# Side-chain preferences of a minibinder against an AcrR family regulator

The binder covers a largely helical surface of an AcrR family transcriptional regulator from Actinomycetes, where nonpolar side chains lie among acidic and other polar ones. The 64-residue minibinder lays its first helix along this surface, with further contacts from its second helix and tail.

Target sequence: MRERWQPDARQNAVAEAVGRLLVRGHGTFPGMREIAAEAGVTTGTLQHHFSTKEDLLLFALEHHCLRCADRLRARFAEGLPAPREALSAIVLELLPLDAERAAETSVAKAFVSRAATDPAFAGHYQAQRQVLLELFGEQFERAGTPDALVAATILAQAVEGMRTDCLLLGPDAVQVDAVLDRLLP

Starting binder sequence: MSRRRRSRRSRRLRRVAERTALAWLGVRLVQALSSGDIENREELRERARKQLEKIREIVDKAFP

This is the structural model for those sequences.
Amino acid sequence: MRERWQPDARQNAVAEAVGRLLVRGHGTFPGMREIAAEAGVTTGTLQHHFSTKEDLLLFALEHHCLRCADRLRARFAEGLPAPREALSAIVLELLPLDAERAAETSVAKAFVSRAATDPAFAGHYQAQRQVLLELFGEQFERAGTPDALVAATILAQAVEGMRTDCLLLGPDAVQVDAVLDRLLP
Amino acid sequence: MSRRRRSRRSRRLRRVAERTALAWLGVRLVQALSSGDIENREELRERARKQLEKIREIVDKAFP
Repeated sequence: MRERWQPDARQNAVAEAVGRLLVRGHGTFPGMREIAAEAGVTTGTLQHHFSTKEDLLLFALEHHCLRCADRLRARFAEGLPAPREALSAIVLELLPLDAERAAETSVAKAFVSRAATDPAFAGHYQAQRQVLLELFGEQFERAGTPDALVAATILAQAVEGMRTDCLLLGPDAVQVDAVLDRLLP
Repeated sequence: MSRRRRSRRSRRLRRVAERTALAWLGVRLVQALSSGDIENREELRERARKQLEKIREIVDKAFP
């Protein structure tokens, strides 16, 4: 199956360019020529691989989701921390507190905007939300938290709010430590 | 957009959801291995099987 096949370096540069441009454009999806210039490829090369802006958004979303998972996997390969620390590590990987994570968050937000009016995008969002609830829920269960699924849901909703505020208002508008003190075991 | 193109698009989004879910939930297997919770190869296989089953449940529900 070609699905395990890794994209080449130019395709990775395209995905990362989409993220940077979304950050700089405050969520406005960039044009094909703008993406090509940012990625250092020709418009013809870009259009050979990606027929539509939707193709580019989906490719960028997958790229950044997989990179985020890779960072988390590497973190937990070092050992399993206490549930509070594990939850904190997951949350911090999702918050746009540096340039890479801001790009990832901006791509995810553009995807959520499409999900509001497109059932197939809504399906993908639903799947990713359930995955996050599984990860959070397992750690709340390890901690002995009552109603672990409810706790996981509350945390996921808080994370989404913090991501929005960090992007739109700046990271200083978000009291991450205070929020986590209230929500983590 | 034609019915055929909509079908192809939906299957593509489903496959992306499957791949990202596999990567993210795979973190759970890494956690289990790192903690010493898995004592033998049969237990590892059973955990992996249950993870794949969970992924299928999640994706089937999201893409009915």

None of these binders has been made or assayed; all structures and binding effects are computed. Each round makes substitutions in the working design, the best binder so far, and these are carried forward only where stated. Substituted residues belong to the binder, and the partners they touch belong to the target.

## Both ends of the first helix

Round 1 combines p.Leu13Val, p.Ala21Val, p.Ser34Leu and p.Lys61Asn. Leu13 rests on target Leu58, Phe111, Ala120 and Phe121, and Ser34 hydrogen-bonds to the Phe76 backbone. Ala21 grazes Gln128 and Val131, and Lys61 grazes Gln126. The predicted outcome for binding is a decline. Val13 exchanges Phe111 for His124, Val21 meets Val131, the Asn61 backbone bonds to Gln126, and Leu34 trades its hydrogen bond for contact with Ala77. No single cause can be separated out.

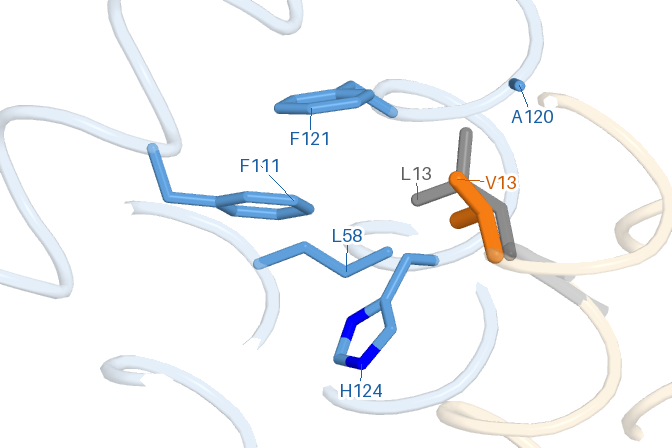
Binder p.Leu13Val is shown with target Leu58, Phe111 and Phe121, the old side chain in gray, the new in orange and target residues in blue. Only one of the repeated predictions is pictured each time, with dashes for its possible hydrogen bonds; a bond that most other predictions lack is treated as absent in the text.

Round 2 pairs p.Ser34Lys, at the serine bonded to target Phe76, with p.Glu39Gln, at a loop residue lacking any stable target contact. What the pair produces is essentially unaltered predicted binding. Lys34 lies against Ala77 and Gln39 stays free, suggesting that the serine's hydrogen bond is dispensable.

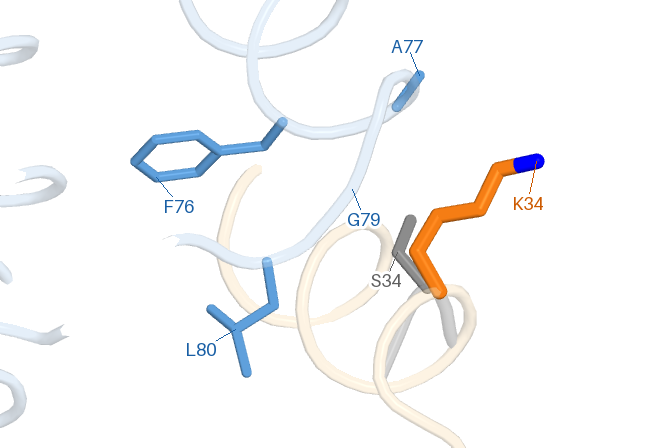
Binder p.Ser34Lys is shown with target Phe76, Ala77, Gly79 and Leu80.

Round 3 introduces p.Arg9Lys, p.Ser10Met, p.Thr20Asn and p.Gln31Met. Arg9 forms salt bridges with target Glu54 and Asp118, Ser10 skims Ala120, and Thr20 and Gln31 hydrogen-bond to Gln128 and Gln139, respectively. In the model, this variant looks like a better binder than the working design, and all four substitutions are carried forward.

Lys9 keeps the salt bridges, Met10 settles on Ala120, Asn20 bonds to His124, and Met31 lies against Phe76, Leu80 and Gln139. Flexible, nonpolar methionines plausibly suit these hydrophobic spots, although no substitution can be credited individually.

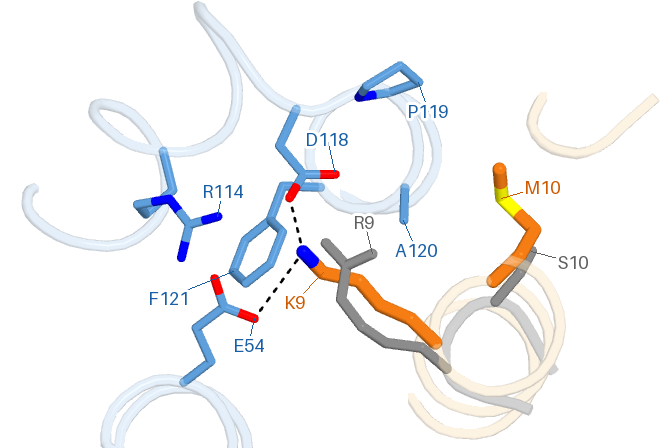
Binder p.Arg9Lys and p.Ser10Met are shown with target Glu54, Asp118 and Ala120.

## The middle of the first helix and its flanks

Round 4 makes p.Ala17Glu and p.Ala21Thr, where Ala17 touches target His124 and Ala21 just reaches Gln128 and Val131. With this pair, predicted binding gets much worse. Glu17 contacts His124 and Ala127, and Thr21 gains a hydrogen bond to Gln128. Burying larger polar groups here, one of them charged, may cost more than that bond returns.

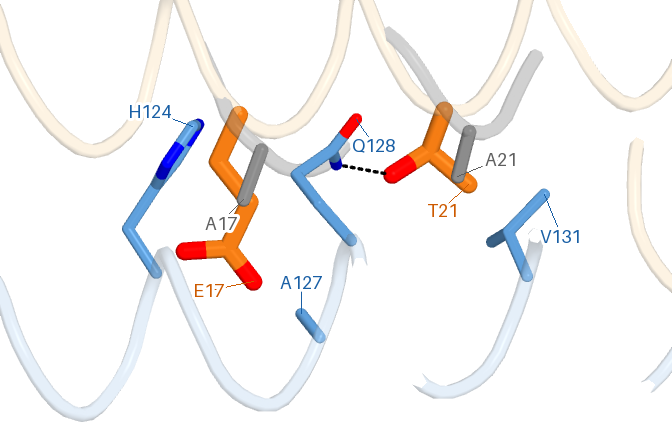
Binder p.Ala17Glu and p.Ala21Thr are shown with target His124, Ala127, Gln128 and Val131.

Round 5 combines p.Asn20Leu, p.Val27Glu, p.Met31Trp and p.Ala62Gln. Asn20 bonds to target His124, and Val27 sits among Ala69, Leu72, Arg73 and Phe76. Met31 covers Phe76 and Leu80, while Ala62 touches Gly123, Gln126 and Ala127. The computed outcome is a steep decline in binding. The binder cannot be placed reliably, so its new contacts are unknown. A carboxylate in the valine's mostly nonpolar site is one possible cause, and added bulk elsewhere is another.

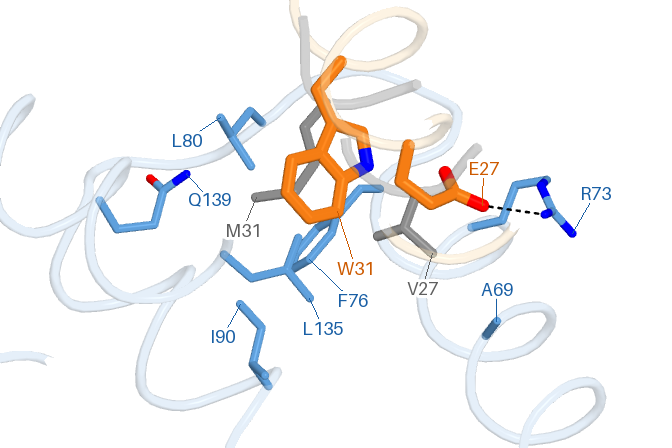
Binder p.Met31Trp and p.Val27Glu are shown with target Ala69, Arg73, Phe76 and Leu80.

Round 6 makes p.Lys9Arg, at the lysine paired with target Glu54 and Asp118, and p.Ala17Ile, at the alanine against His124. These produce weaker predicted binding. Arg9 retains the salt bridges and Ile17 still meets His124, but binder Leu13 loses target Phe111. The branched isoleucine may disturb the seating of the helix, although the return to arginine could contribute.

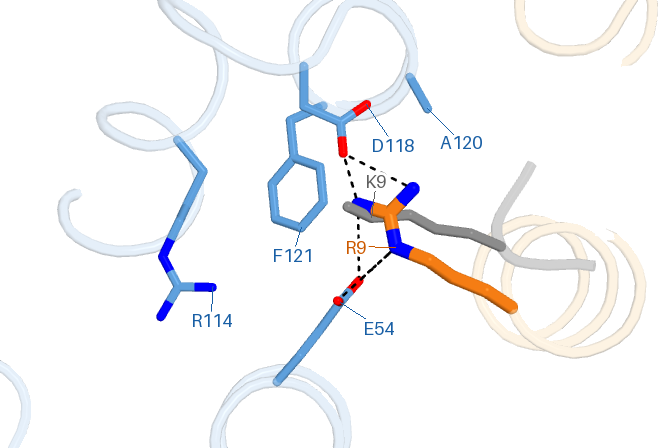
Binder p.Lys9Arg is shown with target Glu54, Arg114 and Asp118.

Round 7 introduces p.Ala17Leu, p.Val27Arg, p.Arg28Ala and p.Ala62Gly. Ala17 touches target His124, Val27 lies by Leu72 and Arg73, Arg28 forms salt bridges with Glu134 and Glu138, and Ala62 rests against Gly123. The variant is modelled as a far worse binder than the working design. No dependable bound arrangement emerges. Placing a positive charge beside target Arg73 while removing one from the glutamates could be unfavorable at both sites.

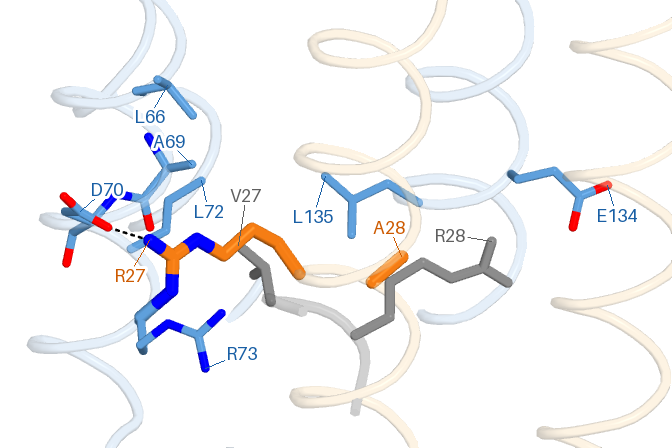
Binder p.Val27Arg and p.Arg28Ala are shown with target Leu72, Arg73, Glu134 and Leu135.

Round 8 applies p.Val27Ala and p.Arg28Ala to the valine by target Leu72 and Phe76 and the arginine bridging Glu134 and Glu138. Here, predicted binding gets much worse. Ala27 reaches only Leu72, and Ala28 scarcely meets Leu135 and Glu138. Lost nonpolar packing, lost charge pairing or both probably account for the result.

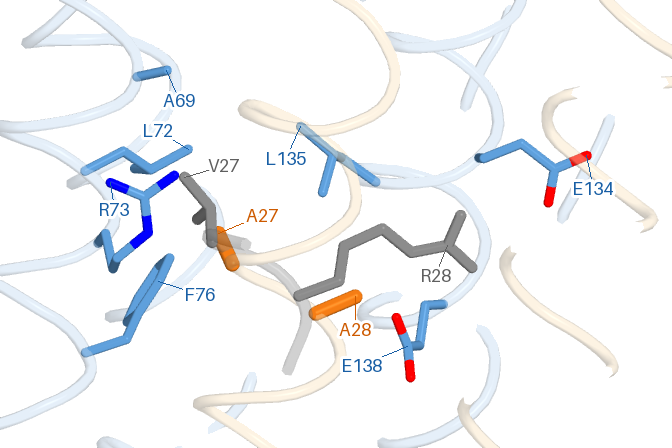
Binder p.Val27Ala and p.Arg28Ala are shown with target Leu72, Phe76, Glu134 and Glu138.

Round 9 combines p.Arg12His, p.Val27Phe, p.Arg28Gln and p.Phe63Tyr. Arg12 leans on target Leu58, Val27 and Arg28 hold the sites just described, and Phe63 covers Gly123 and His124. The expected outcome is a large decline in binding. His12 hardly reaches Leu58, Phe27 extends to Leu135, Gln28 hydrogen-bonds to Glu138, and Tyr63 bonds to the Ala120 and His124 backbones. The new bonds apparently do not offset the missing salt bridges or possible crowding by Phe27.

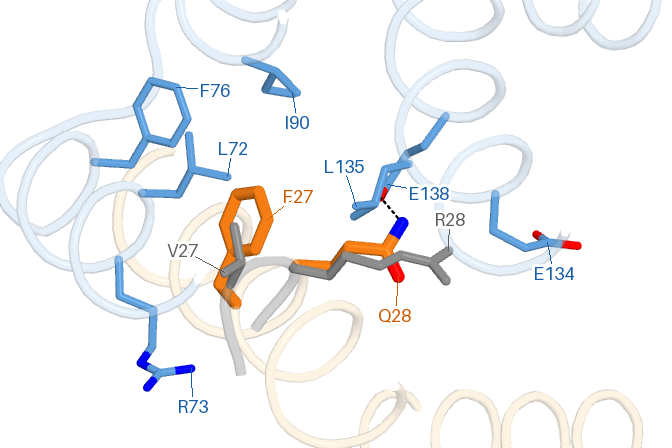
Binder p.Val27Phe and p.Arg28Gln are shown with target Phe76, Glu134, Leu135 and Glu138.

Round 10 makes p.Met10Leu, at the methionine on target Ala120, and p.Trp24Tyr, at the tryptophan among Cys65, Cys68, Leu72, Val131 and Leu135. The pair produces about the same predicted binding. Leu10 keeps Ala120, and Tyr24 contacts Cys65, Ala69, Val131 and Leu135. Each seems to preserve enough nonpolar surface. The bond from binder Asn20 to target His124 disappears without evident cost.

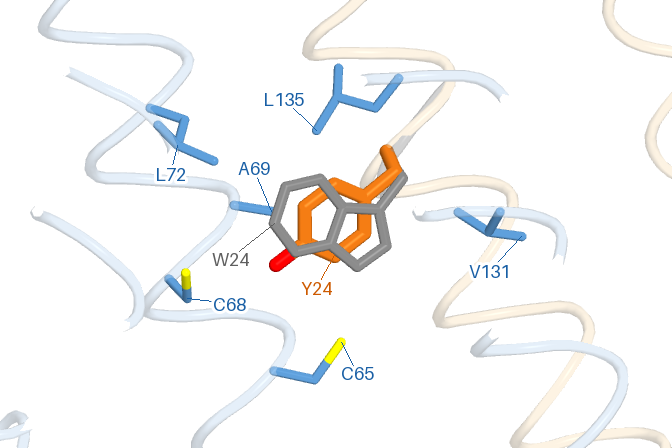
Binder p.Trp24Tyr is shown with target Cys65, Leu72, Val131 and Leu135.

## Around the target's Phe76 and Phe121 patches

Round 11 pairs p.Met31Trp with p.Ser34Val. Met31 touches target Phe76, Leu80 and Gln139, and Ser34 bonds to the Phe76 backbone. In prediction, the variant looks like a much poorer binder than the working design. Trp31 reaches Ala86 and Arg142 and bonds to the Leu80 backbone, while Val34 rests on Ala77 and Gly79. Since round 2 tolerates losing the serine's bond, the bulky indole is the likelier cause, though valine also suits helices poorly.

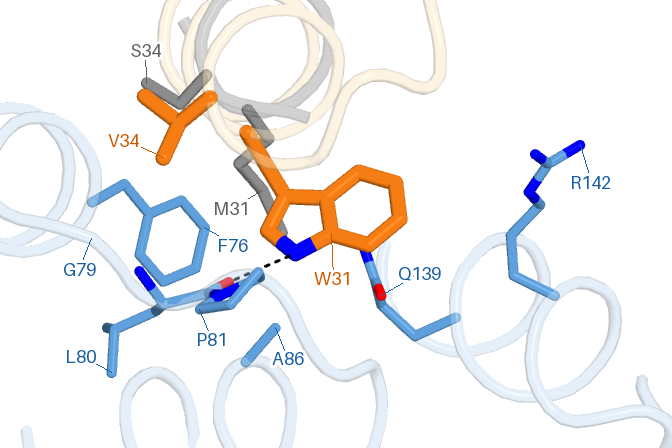
Binder p.Met31Trp and p.Ser34Val are shown with target Phe76, Leu80, Ala86 and Arg142.

Round 12 introduces p.Leu13Phe, p.Arg19Lys, p.Met31Gln and p.Ala62Gly. Leu13 occupies the patch around target Leu58 and Phe121, Arg19 pairs with Glu62, Met31 covers Phe76, and Ala62 meets Gly123. With these substitutions, computed binding gets far worse. The binder's position is too uncertain to assign contacts. Phenylalanine might overfill its patch, and glycine might loosen the second helix.

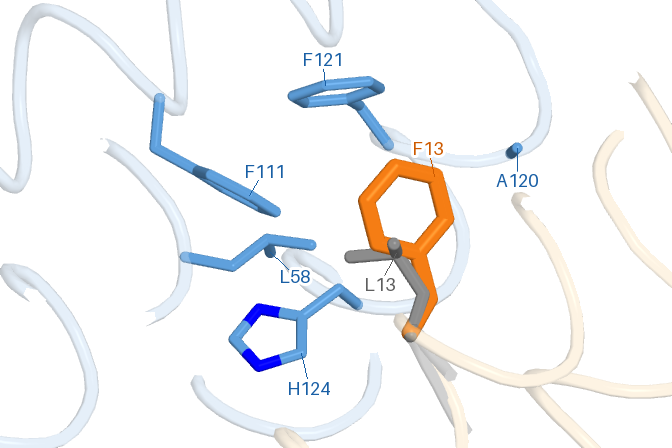
Binder p.Leu13Phe is shown with target Leu58, Phe111 and Phe121.

Round 13 combines p.Ala21Gly, p.Ala23Leu, p.Arg28Lys and p.Ser34Arg. Ala21 brushes target Val131, Ala23 brushes Leu66, Arg28 bridges Glu134 and Glu138, and Ser34 bonds to Phe76. The predicted outcome is a sharp decline in binding. Gly21 remains in faint contact, Leu23 meets Cys65 and Leu66, Lys28 keeps the salt bridges, and Arg34 bonds to the Ala77 backbone. These contacts do not explain the loss, but a mid-helix glycine may be destabilizing.

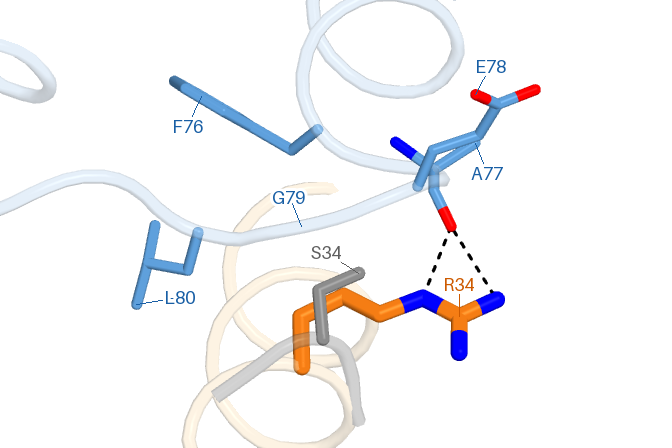
Binder p.Ser34Arg is shown with target Phe76, Ala77, Gly79 and Leu80.

## The second helix, the tail and the adjoining first helix

Round 14 makes p.Met10Ile, p.Ser34His, p.Ile58Glu and p.Lys61Gly. Met10 rests on target Ala120, Ser34 bonds to Phe76, Ile58 covers Ala127 and Gln130, and Lys61 skims Gln126. Together they produce weaker modelled binding. His34 bonds to the Phe76 and Ala77 backbones, but Ile10 only grazes Ala120 and Gly61 has no lasting contact. Glu58 gives up the isoleucine's packing and lies near target Glu134, so repulsion may contribute.

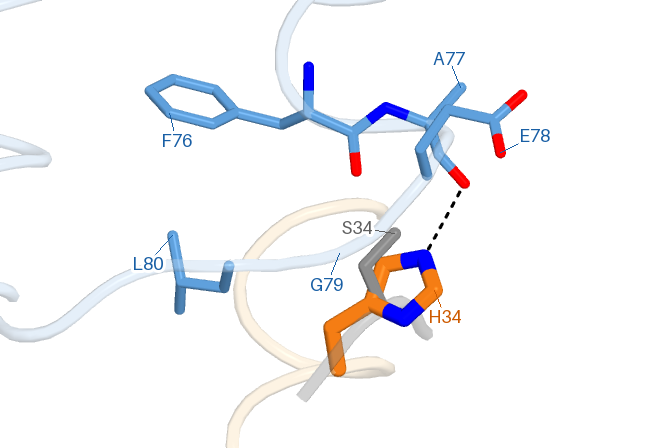
Binder p.Ser34His is shown with target Phe76, Ala77, Gly79 and Leu80.

Round 15 pairs p.Trp24Tyr, at the ring between target Cys65 and Leu135, with p.Ile58Met, at the isoleucine on Ala127 and Gln130. The variant is predicted to bind neither better nor worse than the working design. Tyr24 contacts Ala69, Val131 and Leu135, while Met58 keeps the old partners and adds Val131. Both sites appear to accept chemically similar side chains.

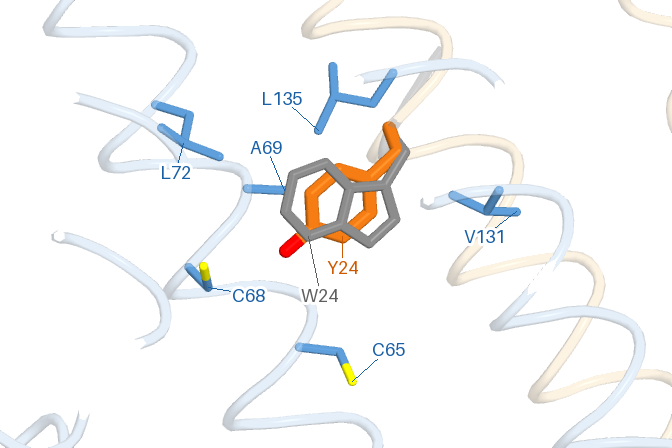
Binder p.Trp24Tyr is shown with target Ala69, Val131 and Leu135.

Round 16 introduces p.Arg12Glu, at the arginine on target Leu58, and p.Phe63Lys, at the ring over Gly123 and His124. For this pair, expected binding gets much worse. Glu12 scarcely reaches Leu58, and Lys63 makes no sustained contact. Losing the aromatic packing and adding an acid near target Asp55 are both plausible causes.

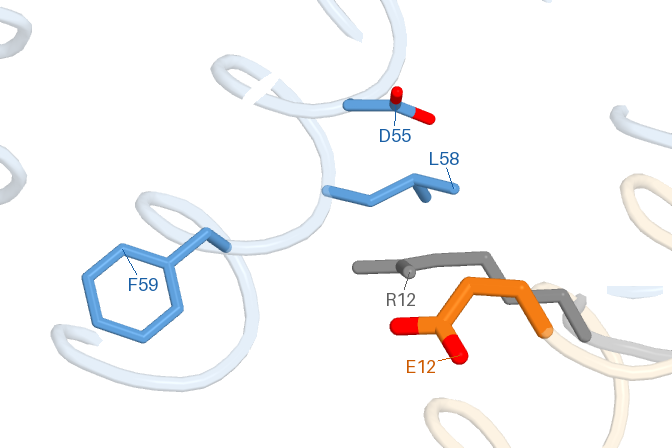
Binder p.Arg12Glu is shown with target Asp55, Leu58 and Phe59.

Round 17 makes p.Ala21Asn and p.Lys61Tyr. Ala21 lightly touches target Gln128 and Val131, as Lys61 does Gln126. The computed outcome is a large decline in binding. Asn21 presses on Val131 and Tyr61 on Gln126, while binder Leu13 loses target Phe111 and His124. A larger, polar group against Val131 may unsettle the helix, although the tyrosine cannot be excluded.

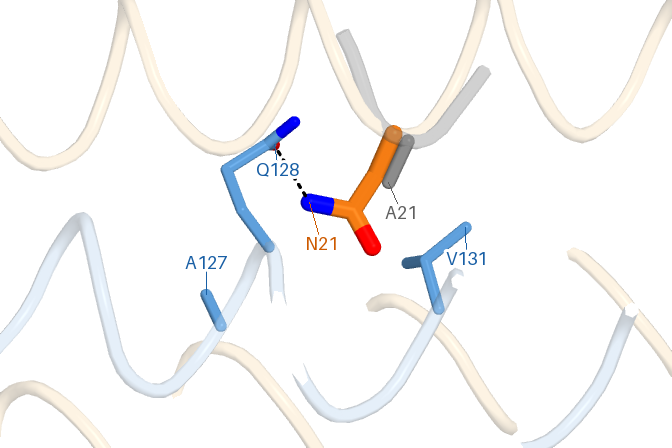
Binder p.Ala21Asn is shown with target Ala127, Gln128 and Val131.

Round 18 combines p.Leu13Val and p.Val59Leu. Leu13 touches target Leu58, Phe111, Ala120, Phe121 and His124, whereas Val59 has no persistent target partner. What the pair produces is tighter predicted binding, and both substitutions are kept. Val13 retains all of those partners except Phe111, and Leu59 just reaches Ala127.

The contacts offer little explanation. Leucine may stabilize the second helix, or the smaller valine may let the first sit more comfortably. Because p.Leu13Val also appears in the decline of round 1, the outcome seems to depend on what accompanies it.

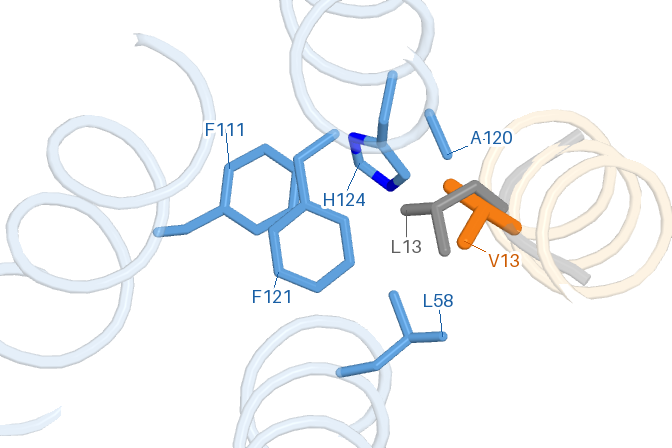
Binder p.Leu13Val is shown with target Leu58, Phe111, Ala120, Phe121 and His124.

## The whole interface

The round 18 design is predicted to be the best overall. It differs from the start by p.Arg9Lys, p.Ser10Met, p.Leu13Val, p.Thr20Asn, p.Gln31Met and p.Val59Leu.

Final binder sequence: MSRRRRSRKMRRVRRVAERNALAWLGVRLVMALSSGDIENREELRERARKQLEKIREILDKAFP

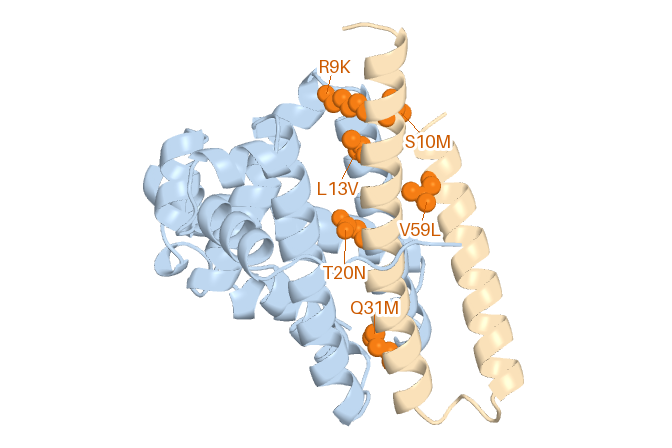
The final complex is shown with the target in pale blue, the binder in pale orange and the side chains that differ from the start as orange spheres.

The predictions favor a nonpolar ridge on the binder's first helix, although each preference is inferred from grouped substitutions. The ridge takes methionine or leucine at 10, an aliphatic residue at 13, tryptophan or tyrosine at 24, valine at 27 and methionine at 31. Alanine is favored at 17, 21 and 62, all facing the target helix that carries His124. Isoleucine or methionine at 58 and phenylalanine at 63 cover more of that helix, and the best design also has asparagine at 20 and leucine at 59.

Around this core, the predictions favor positive charges opposite the target's acids: binder Lys9 with Glu54 and Asp118, Arg12 with Asp55, Arg19 with Glu62, Arg28 with Glu138, and Lys54 with Glu134. They disfavor designs with acids at binder positions 12, 17, 27 or 58, large aromatic rings at 13, 27 or 31, an uncharged residue at 28, or new glycines in the helices.